The target is mitochondrial ATP synthase subunit d from Gongylonema pulchrum, or possibly one domain of it. The site is largely helical, with an aromatic, proline-rich patch bordered by charged residues and loops.

The target sequence is: MDKLLPKKTKEELEAIARDNSLAPDKKYVKFHDVFNELDAEIKEKLPLPPMYAGLHDETKTKIRAIFREKTSFDEKQEKLENLYQTLSEEEKKLAPEWGEIRR

The starting design, a 93-residue minibinder, is: LEFDEEFIMLIAHGLYMAAIYAWKVRKKKKKLEEKKKKEGMSEEEAKKELREFKKELRKAKKRQVNKIVKEAKKKKGDEAAKFIYDLVMKPSD

Computed backbone of the complex, before any changes:
């Protein structure tokens, strides 16, 4: 396993995960904000969520570009929904979990 | 239970699913408000439709989260898998 995340970052993420006052979606917003502040080199090496793993490399590159932006979670999800709509029906079948989320 | 990088990323992907499904609920709520204004949908009809939508979303979320939980069990053991499941499936509201 690569040692991509700084020790400080790992400590921050653990503290968020263990914070019982936060609902799961709020915990992700905080994870997202922590990831937004990472160096671009680190962001490029972080694994994409598994539901994107089967897509063509060209599409994954577009997804990584969206995750790299210092934008809100909601803004990123709108861009991802728009990107999904541009995919061929053949490629949509390569990410059935993403298709399920979209509808 | 050790929070190494691999485990943190499994947690992150599980929480990502929770965030996506919460975002879908917010979008559905906005659509139902528009239907109440434009199409005369009653408050009761909107509440019922939202409850059914949330029920279906929770089923879908559970299926997808369980894939991550299964991977966590393989890589980090039962305690890690339970941690992720409990963390991610906690009710938001």
């Amino acid at each position: 396993m690569d040692k991509l995340l700084p020790k400080k970052t790992k400590e921050e993420l653990e503290a968020i995960a263990r914070d019982n006052s936060l609902a799961p979606d709020k915990k992700y917003v905080k994870f997202h904000d922590v990831f937004n502040e990472l160096d671009a080199e680190i962001k490029e090496k972080l694994p994409l969520p598994p539901m994107y793993a089967g897509l063509h490399d060209e599409t994954k590159t577009k997804i990584r570009a969206i995750f790299r932006e210092k934008t809100s979670f909601d803004e990123k999800q709108e861009k991802l929904e728009n990107l999904y709509q541009t995919l061929s029906e053949e490629e949509k079948k390569l990410a059935p979990e993403w298709g399920e989320i979209r509808r | 239970l050790e929070f190494d990088e691999e485990f943190i990323m499994l947690i992150a992907h599980g929480l990502y699913m929770a965030a996506i499904y919460a975002w879908k609920v917010r979008k559905k709520k906005k659509k139902l408000e528009e239907k109440k204004k434009k199409e005369g949908m009653s408050e009761e009809e909107a509440k019922k439709e939202l409850r059914e939508f949330k029920k279906e979303l929770r089923k879908a979320k559970k299926r997808q989260v369980n894939k991550i939980v299964k991977e966590a069990k393989k890589k980090k053991g039962d305690e890690a898998a339970k941690f992720i499941y409990d963390l991610v499936m906690k009710p938001s509201d």

The binder's first helix lies along the site, with Tyr16 among target Tyr28, Tyr52, Phe67 and Phe73, while its second helix meets target Glu97 and Glu100. Each round makes substitutions in the best binder so far, called the reference. All structures and binding changes here are computational predictions rather than observations.

Is a variant with Leu1Met, Glu6Met and Ile8Met worth synthesizing for tighter binding? Probably not; predicted binding looks unchanged. Binder positions 1 and 6 contribute little contact before or after. Met8 keeps target Leu13 and trades Lys10 for Glu14 and Phe31, suggesting that one greasy side chain can stand in for another here. The starting design remains the reference.

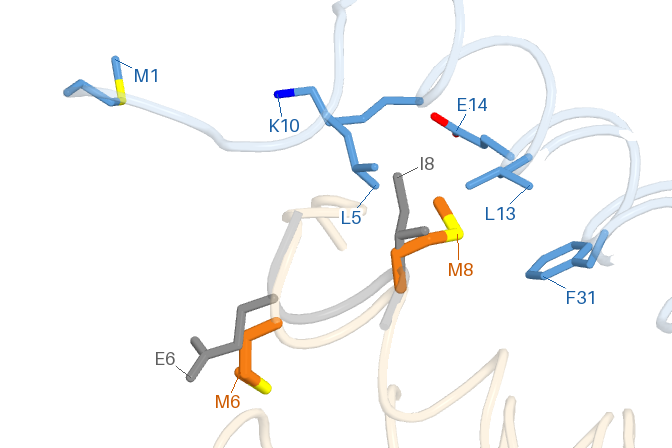
Ile8Met and Glu6Met near target Lys10, Leu13, Glu14 and Phe31, with old side chains gray, new ones orange and target residues blue. Dashes in these pictures mark polar contacts in a single prediction; the text goes by what most predictions agree on, which may be fewer bonds.

Do Met9Trp, Tyr21Val and Phe83Asp push affinity up or down? Neither direction, the model suggests. Trp9 retains target Phe35 and Pro47 and also reaches Leu5 and Leu46. However, Val21 lets go of target Ile101 and Asp83 of target Ala17, so gains and losses may cancel. None is kept.

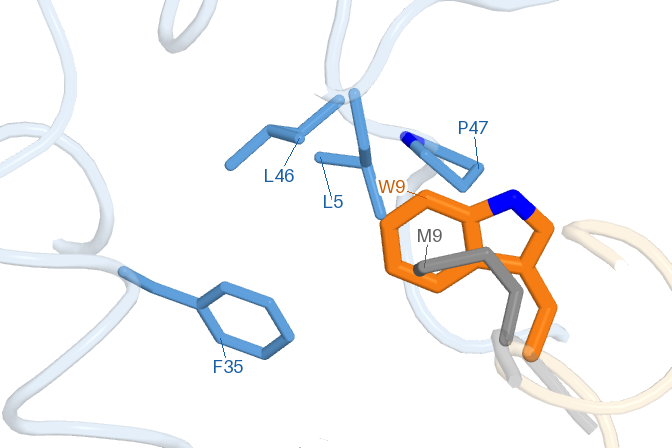
Met9Trp beside target Leu5, Phe35, Leu46 and Pro47.

What happens when the binder carries Tyr16Glu and Lys27Leu? Predicted binding stays level. Glu16 retains only target Tyr28 from the aromatic pocket and loses the hydrogen bond to Tyr52, while Leu27 cannot form salt bridges with target Glu78 and Glu81. The contacts do not explain why such losses are tolerated, and the reference stands.

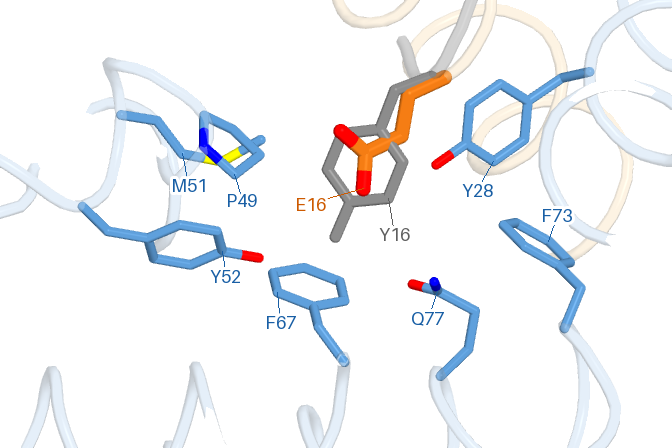
Tyr16Glu among target Tyr28, Tyr52, Phe67 and Phe73.

Is the combination of Met17Ala, Lys67Arg and Ser92Ile predicted to improve on the reference? Yes, an improvement. On the second helix, Arg67 preserves the salt bridge to target Glu97, and its longer side chain also touches Pro50 and hydrogen-bonds to that residue's backbone. Ile92, in the binder's tail, settles against target Ala23, while Ala17 gives up target Met51 and Ile101. No single substitution can claim the credit, and all three enter the new reference.

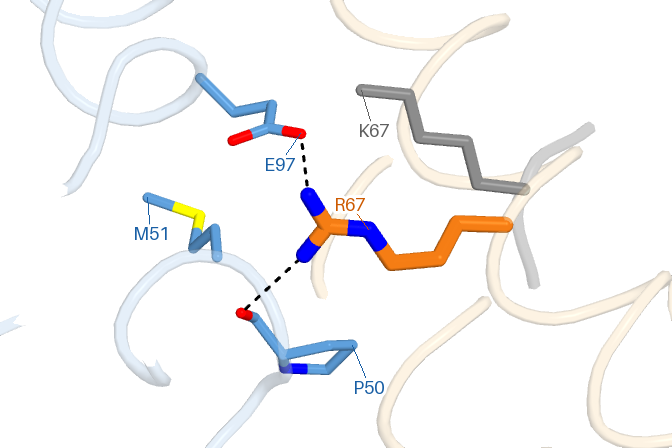
Lys67Arg beside target Pro50, Met51 and Glu97.

Would Glu5Ala with Arg67Glu be worth making? Probably not, as computed binding is about the same. Ala5 loses the side-chain hydrogen bonds to the backbone of target Leu4 and Leu5, though its own backbone bonds to target Asp2. Glu67, now matching the charge of target Glu97, leaves both it and Pro50. A new salt bridge from binder Glu56 to target Arg103 may compensate. Neither substitution is retained.

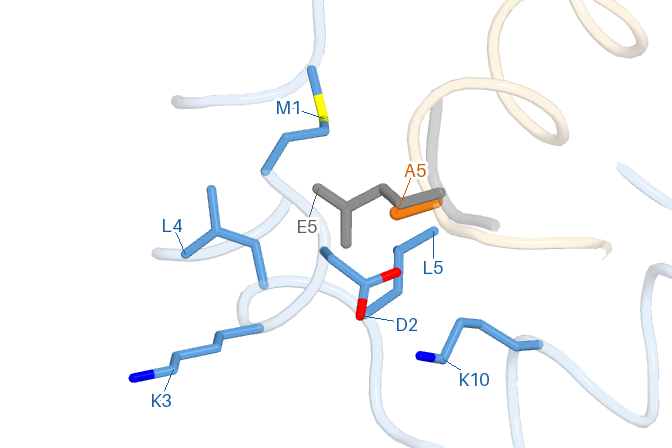
Glu5Ala near target Asp2, Leu4 and Leu5.

Which way do Arg67Lys and Phe83Tyr move affinity? Neither way, by prediction, so the reference holds. Lys67 still pairs with target Glu97 but loses Pro50, and either ring at binder position 83 only grazes target Ala17 and Arg18. This suggests that arginine's extra reach does not by itself account for the earlier gain.

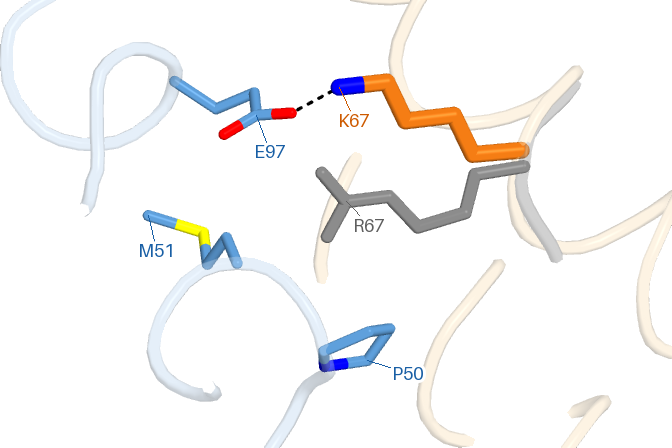
Arg67Lys beside target Pro50, Met51 and Glu97.

How does binding respond to Lys24Arg and Val88Ala? It is predicted to improve, and this variant becomes the reference. Arg24 keeps a hydrogen bond to the backbone of target Ile101 and contact with Arg102, but lacks the lysine's salt bridge to Glu81 and bond to the Arg102 backbone. Binder position 88 only brushes target Pro24 either way. Elsewhere, binder Phe83, Lys90 and Ile92 gain contact with target Ala17, Pro24 and Asp25, respectively. The binder's far end may sit better, but the contacts at the substituted positions do not explain the gain.

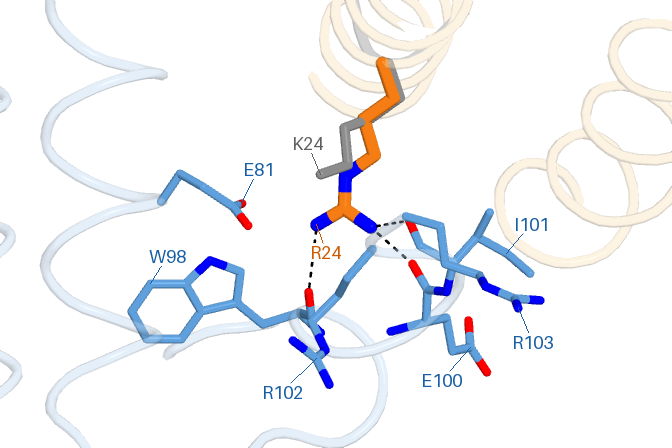
Lys24Arg near target Glu81, Ile101 and Arg102.

Are Phe83Tyr and Lys90Ala expected to beat the reference? No, the two designs are roughly equal, and nothing is carried forward. Tyr83 loosens the contact with target Ala17. Ala90 rests against target Pro24 as the lysine did, so that contact apparently needs neither length nor charge.

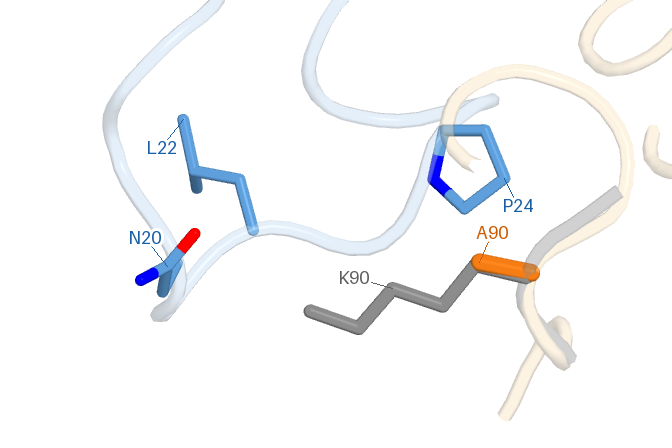
Lys90Ala near target Asn20, Leu22 and Pro24.

Does a variant with Tyr16Leu and Phe53Tyr merit synthesis? Probably not; modelled binding holds steady. Leu16 keeps target Tyr28 and Pro49 but loses the rest of the pocket, including hydrogen bonds to Tyr52 and Gln77. On the second helix, Tyr53 gains a hydrogen bond to the backbone of target Arg103, which may offset the loss. The reference is unchanged.

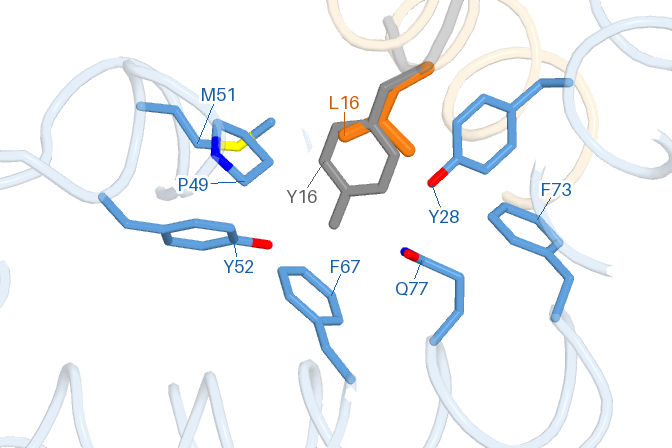
Tyr16Leu among target Tyr28, Pro49, Tyr52 and Gln77.

Is affinity pushed up or down by Arg67Tyr and Pro91Ile? Down, according to the prediction, and both are dropped. Tyr67 still touches target Pro50 but loses its backbone hydrogen bond and the Glu97 salt bridge. Ile91 makes no lasting contact, and neighboring Ile92 shifts from target Pro24 and Asp25 to Leu22 and Ala23. Since Glu67 lost the same bonds without an overall penalty, removing the rigid proline from the tail may matter, though the pair is not separated.

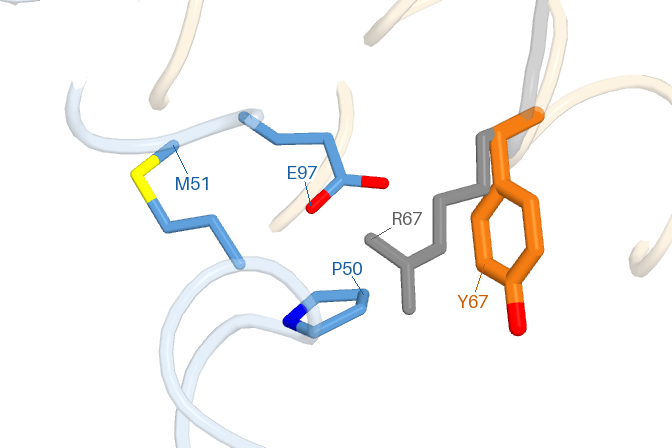
Arg67Tyr beside target Pro50, Met51 and Glu97.

What becomes of binding with Glu5Ala, Tyr16Leu and Lys90Ala together? It is predicted to deteriorate sharply, so the reference stays. Ala5 scarcely reaches the target's N-terminus, and Leu16 now lies against target Phe73, Gln77 and Leu80, away from Tyr28 and Pro49. Ala90 keeps target Pro24, but binder His13 loses target Pro47 and binder Lys27 loses target Glu78. Each substitution has appeared in a neutral round, so weakening several anchors at once may be what lets the first helix slip.

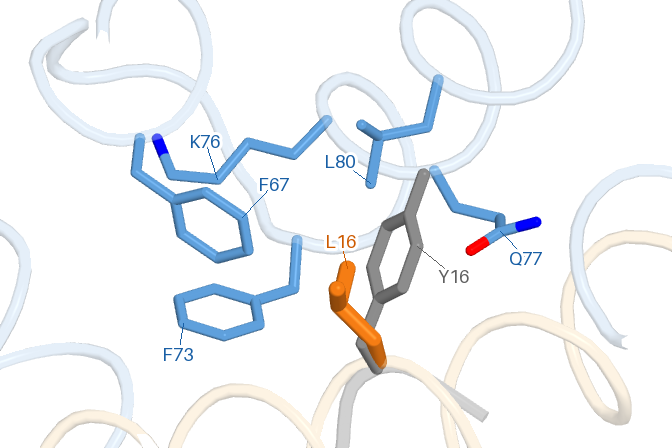
Tyr16Leu near target Phe73, Gln77 and Leu80, with the old binder laid onto the new pose.

Do Ile8Val, Leu15Val and Tyr16Phe make a predicted advance on the reference? No, a step backward, and they are discarded. The shorter Val8 loses target Lys10, and Val15 loses target Lys27. Phe16 keeps most of the pocket but loses Phe73 and, lacking a hydroxyl, the bonds to Tyr52 and Gln77. Trimming several side chains along one helix face plausibly loosens the fit.

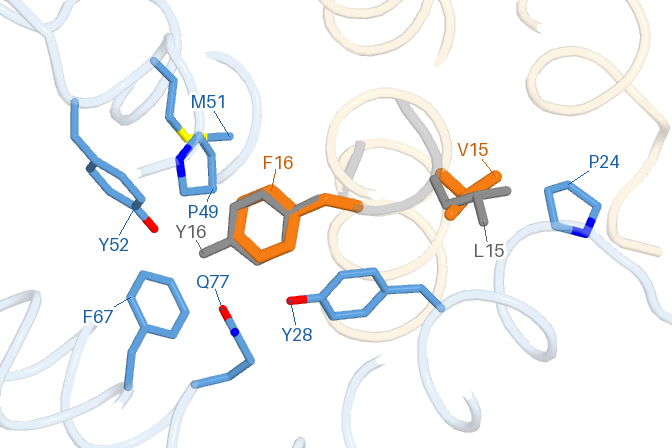
Tyr16Phe and Leu15Val near target Pro24, Tyr28, Tyr52 and Gln77.

Would Glu5Ala with Phe83Tyr repay synthesis? Probably not; the computed result matches the reference, which is retained. Ala5 touches target Asp2 and Leu5 without the glutamate's hydrogen bonds, and Tyr83 only skims target Ala17. Binder Ile8 picks up target Leu5, perhaps making up some of the difference.

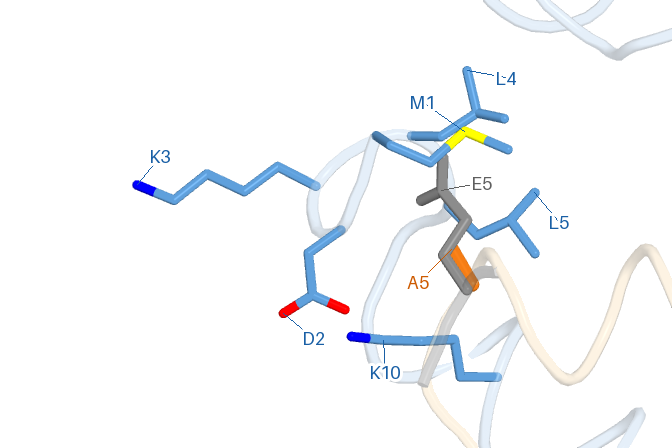
Glu5Ala beside target Met1, Asp2, Leu4 and Leu5.

In which direction do Tyr16Phe and Arg24Lys shift affinity? Down, the model predicts, and neither is kept. Phe16 preserves the pocket's nonpolar contacts but cannot hydrogen-bond to target Tyr52 or Gln77. Lys24 regains target Glu81 and moves its backbone hydrogen bond from Ile101 to Arg102. The missing hydroxyl is not a sufficient explanation, since Glu16 and Leu16 also lost pocket hydrogen bonds in neutral rounds. A preference for Arg24 would fit its earlier arrival with a gain, but remains an inference.

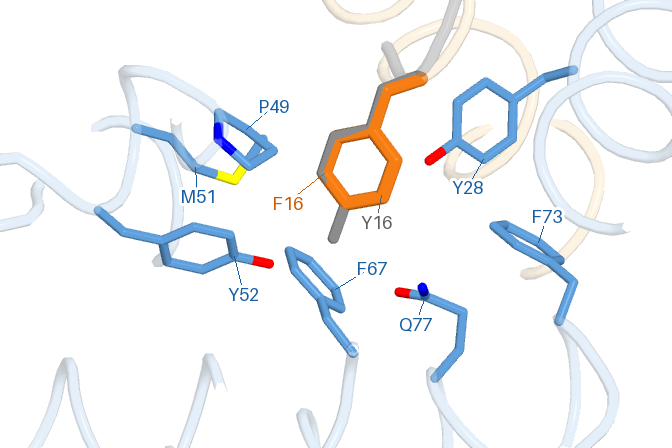
Tyr16Phe among target Tyr28, Tyr52, Phe73 and Gln77.

What follows from Lys28Met, Phe83Tyr and Leu87Phe? Predicted binding weakens, leaving the reference in place. Binder position 28 stays clear of the target, and Tyr83 hydrogen-bonds to the backbone of target Ala17. On the third helix, Leu87 had rested against target Ala17 and Lys27, whereas Phe87 only grazes Pro24 and Lys27. With Phe83Tyr repeatedly tolerated, a poor fit of the bulkier ring at 87 is plausible, although Met28 cannot be excluded.

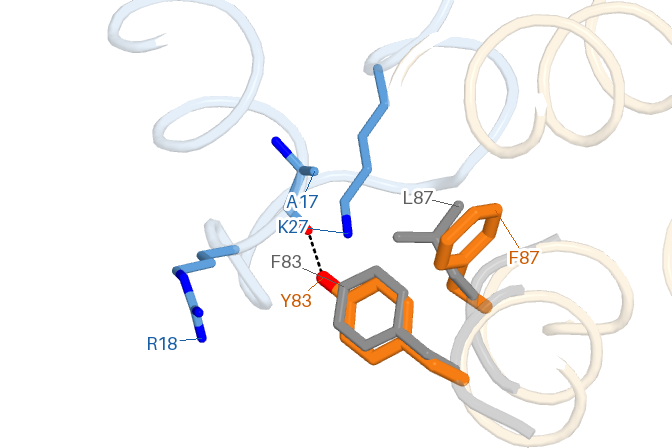
Leu87Phe and Phe83Tyr near target Ala17, Arg18 and Lys27.

Is Glu5Ala with Phe53Tyr a predicted improvement on the reference? No, it is roughly equal and is not adopted. Ala5 again forfeits the hydrogen bonds to target Leu4 and Leu5. Tyr53 touches target Ile101 and Arg103 and bonds to the Ile101 backbone, so a gain at one end of the site may balance a loss at the other.

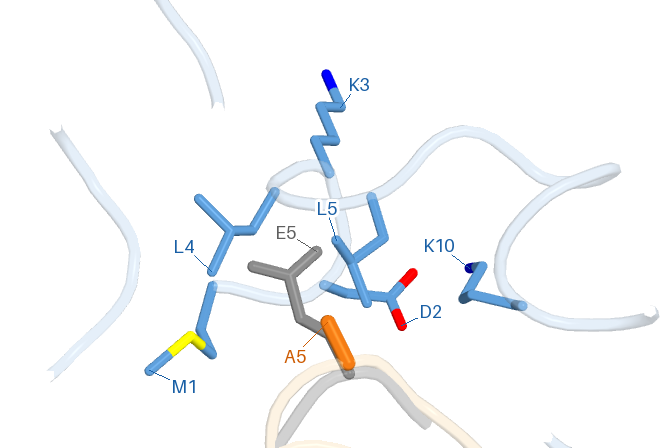
Glu5Ala near target Asp2, Leu4 and Leu5.

Is a variant with Trp23Thr and Arg24Leu worth making? No, it is predicted to bind worse. The broad Trp23 ring covers target Phe73, Asp74, Gln77 and Glu78, a surface that small Thr23 hardly reaches. Leu24 touches target Ile101 but cannot hydrogen-bond to its backbone through the side chain, and it loses Arg102. Either loss could be responsible, and both substitutions are dropped.

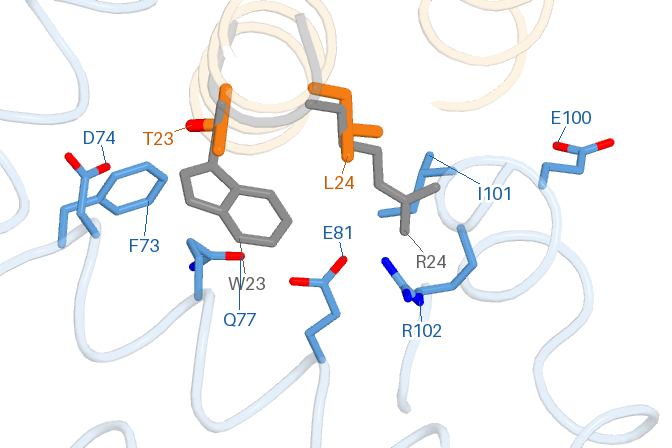
Arg24Leu and Trp23Thr near target Phe73, Asp74, Ile101 and Arg102.

The best design overall carries Met17Ala, Lys24Arg, Lys67Arg, Val88Ala and Ser92Ile. It is predicted to bind better than the start, with a confidently modelled interface.

Its sequence is: LEFDEEFIMLIAHGLYAAAIYAWRVRKKKKKLEEKKKKEGMSEEEAKKELREFKKELRKAKKRQVNRIVKEAKKKKGDEAAKFIYDLAMKPID

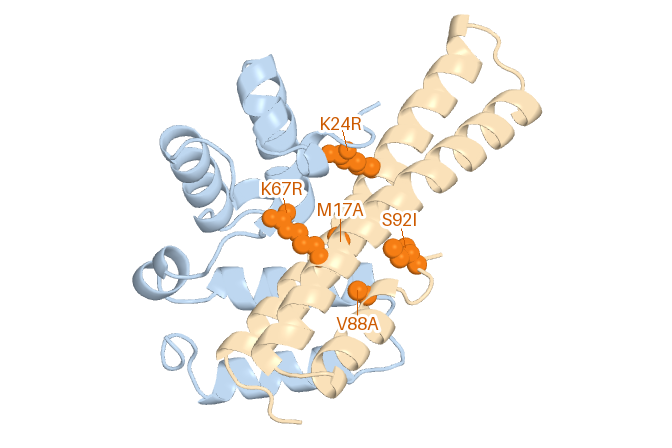
The final complex, with the target pale blue, the binder pale orange and side chains that differ from the start as orange spheres.

The predictions favor a well-filled hydrophobic face on the binder's first helix: Ile8, Met9, Ala12 and Leu15 along target Leu13, Phe31, Phe35 and Tyr28, Tyr16 in the aromatic pocket, and a large ring at 23 over target Phe73. Around it, they favor Arg24 reaching the backbone of target Ile101, and the best design sets binder Arg26, Lys27, Arg63 and Arg67 opposite target Asp74, Glu78, Glu100 and Glu97. Position 67 also tolerates lysine and even glutamate in the combinations tried. Leu87 and a Pro91–Ile92 tail appear to suit the region from target Ala17 to Lys27, while positions 5, 53, 83 and 90 allow some variation.

Because every round combines substitutions, these preferences are inferences. The predictions argue against shrinking several side chains on the first helix, against replacing Trp23 and Arg24 together, and more tentatively against a bulky ring at 87 or losing Pro91. Above all, they warn against stripping down positions 5, 16 and 90 at once, even though each change looks harmless in other company.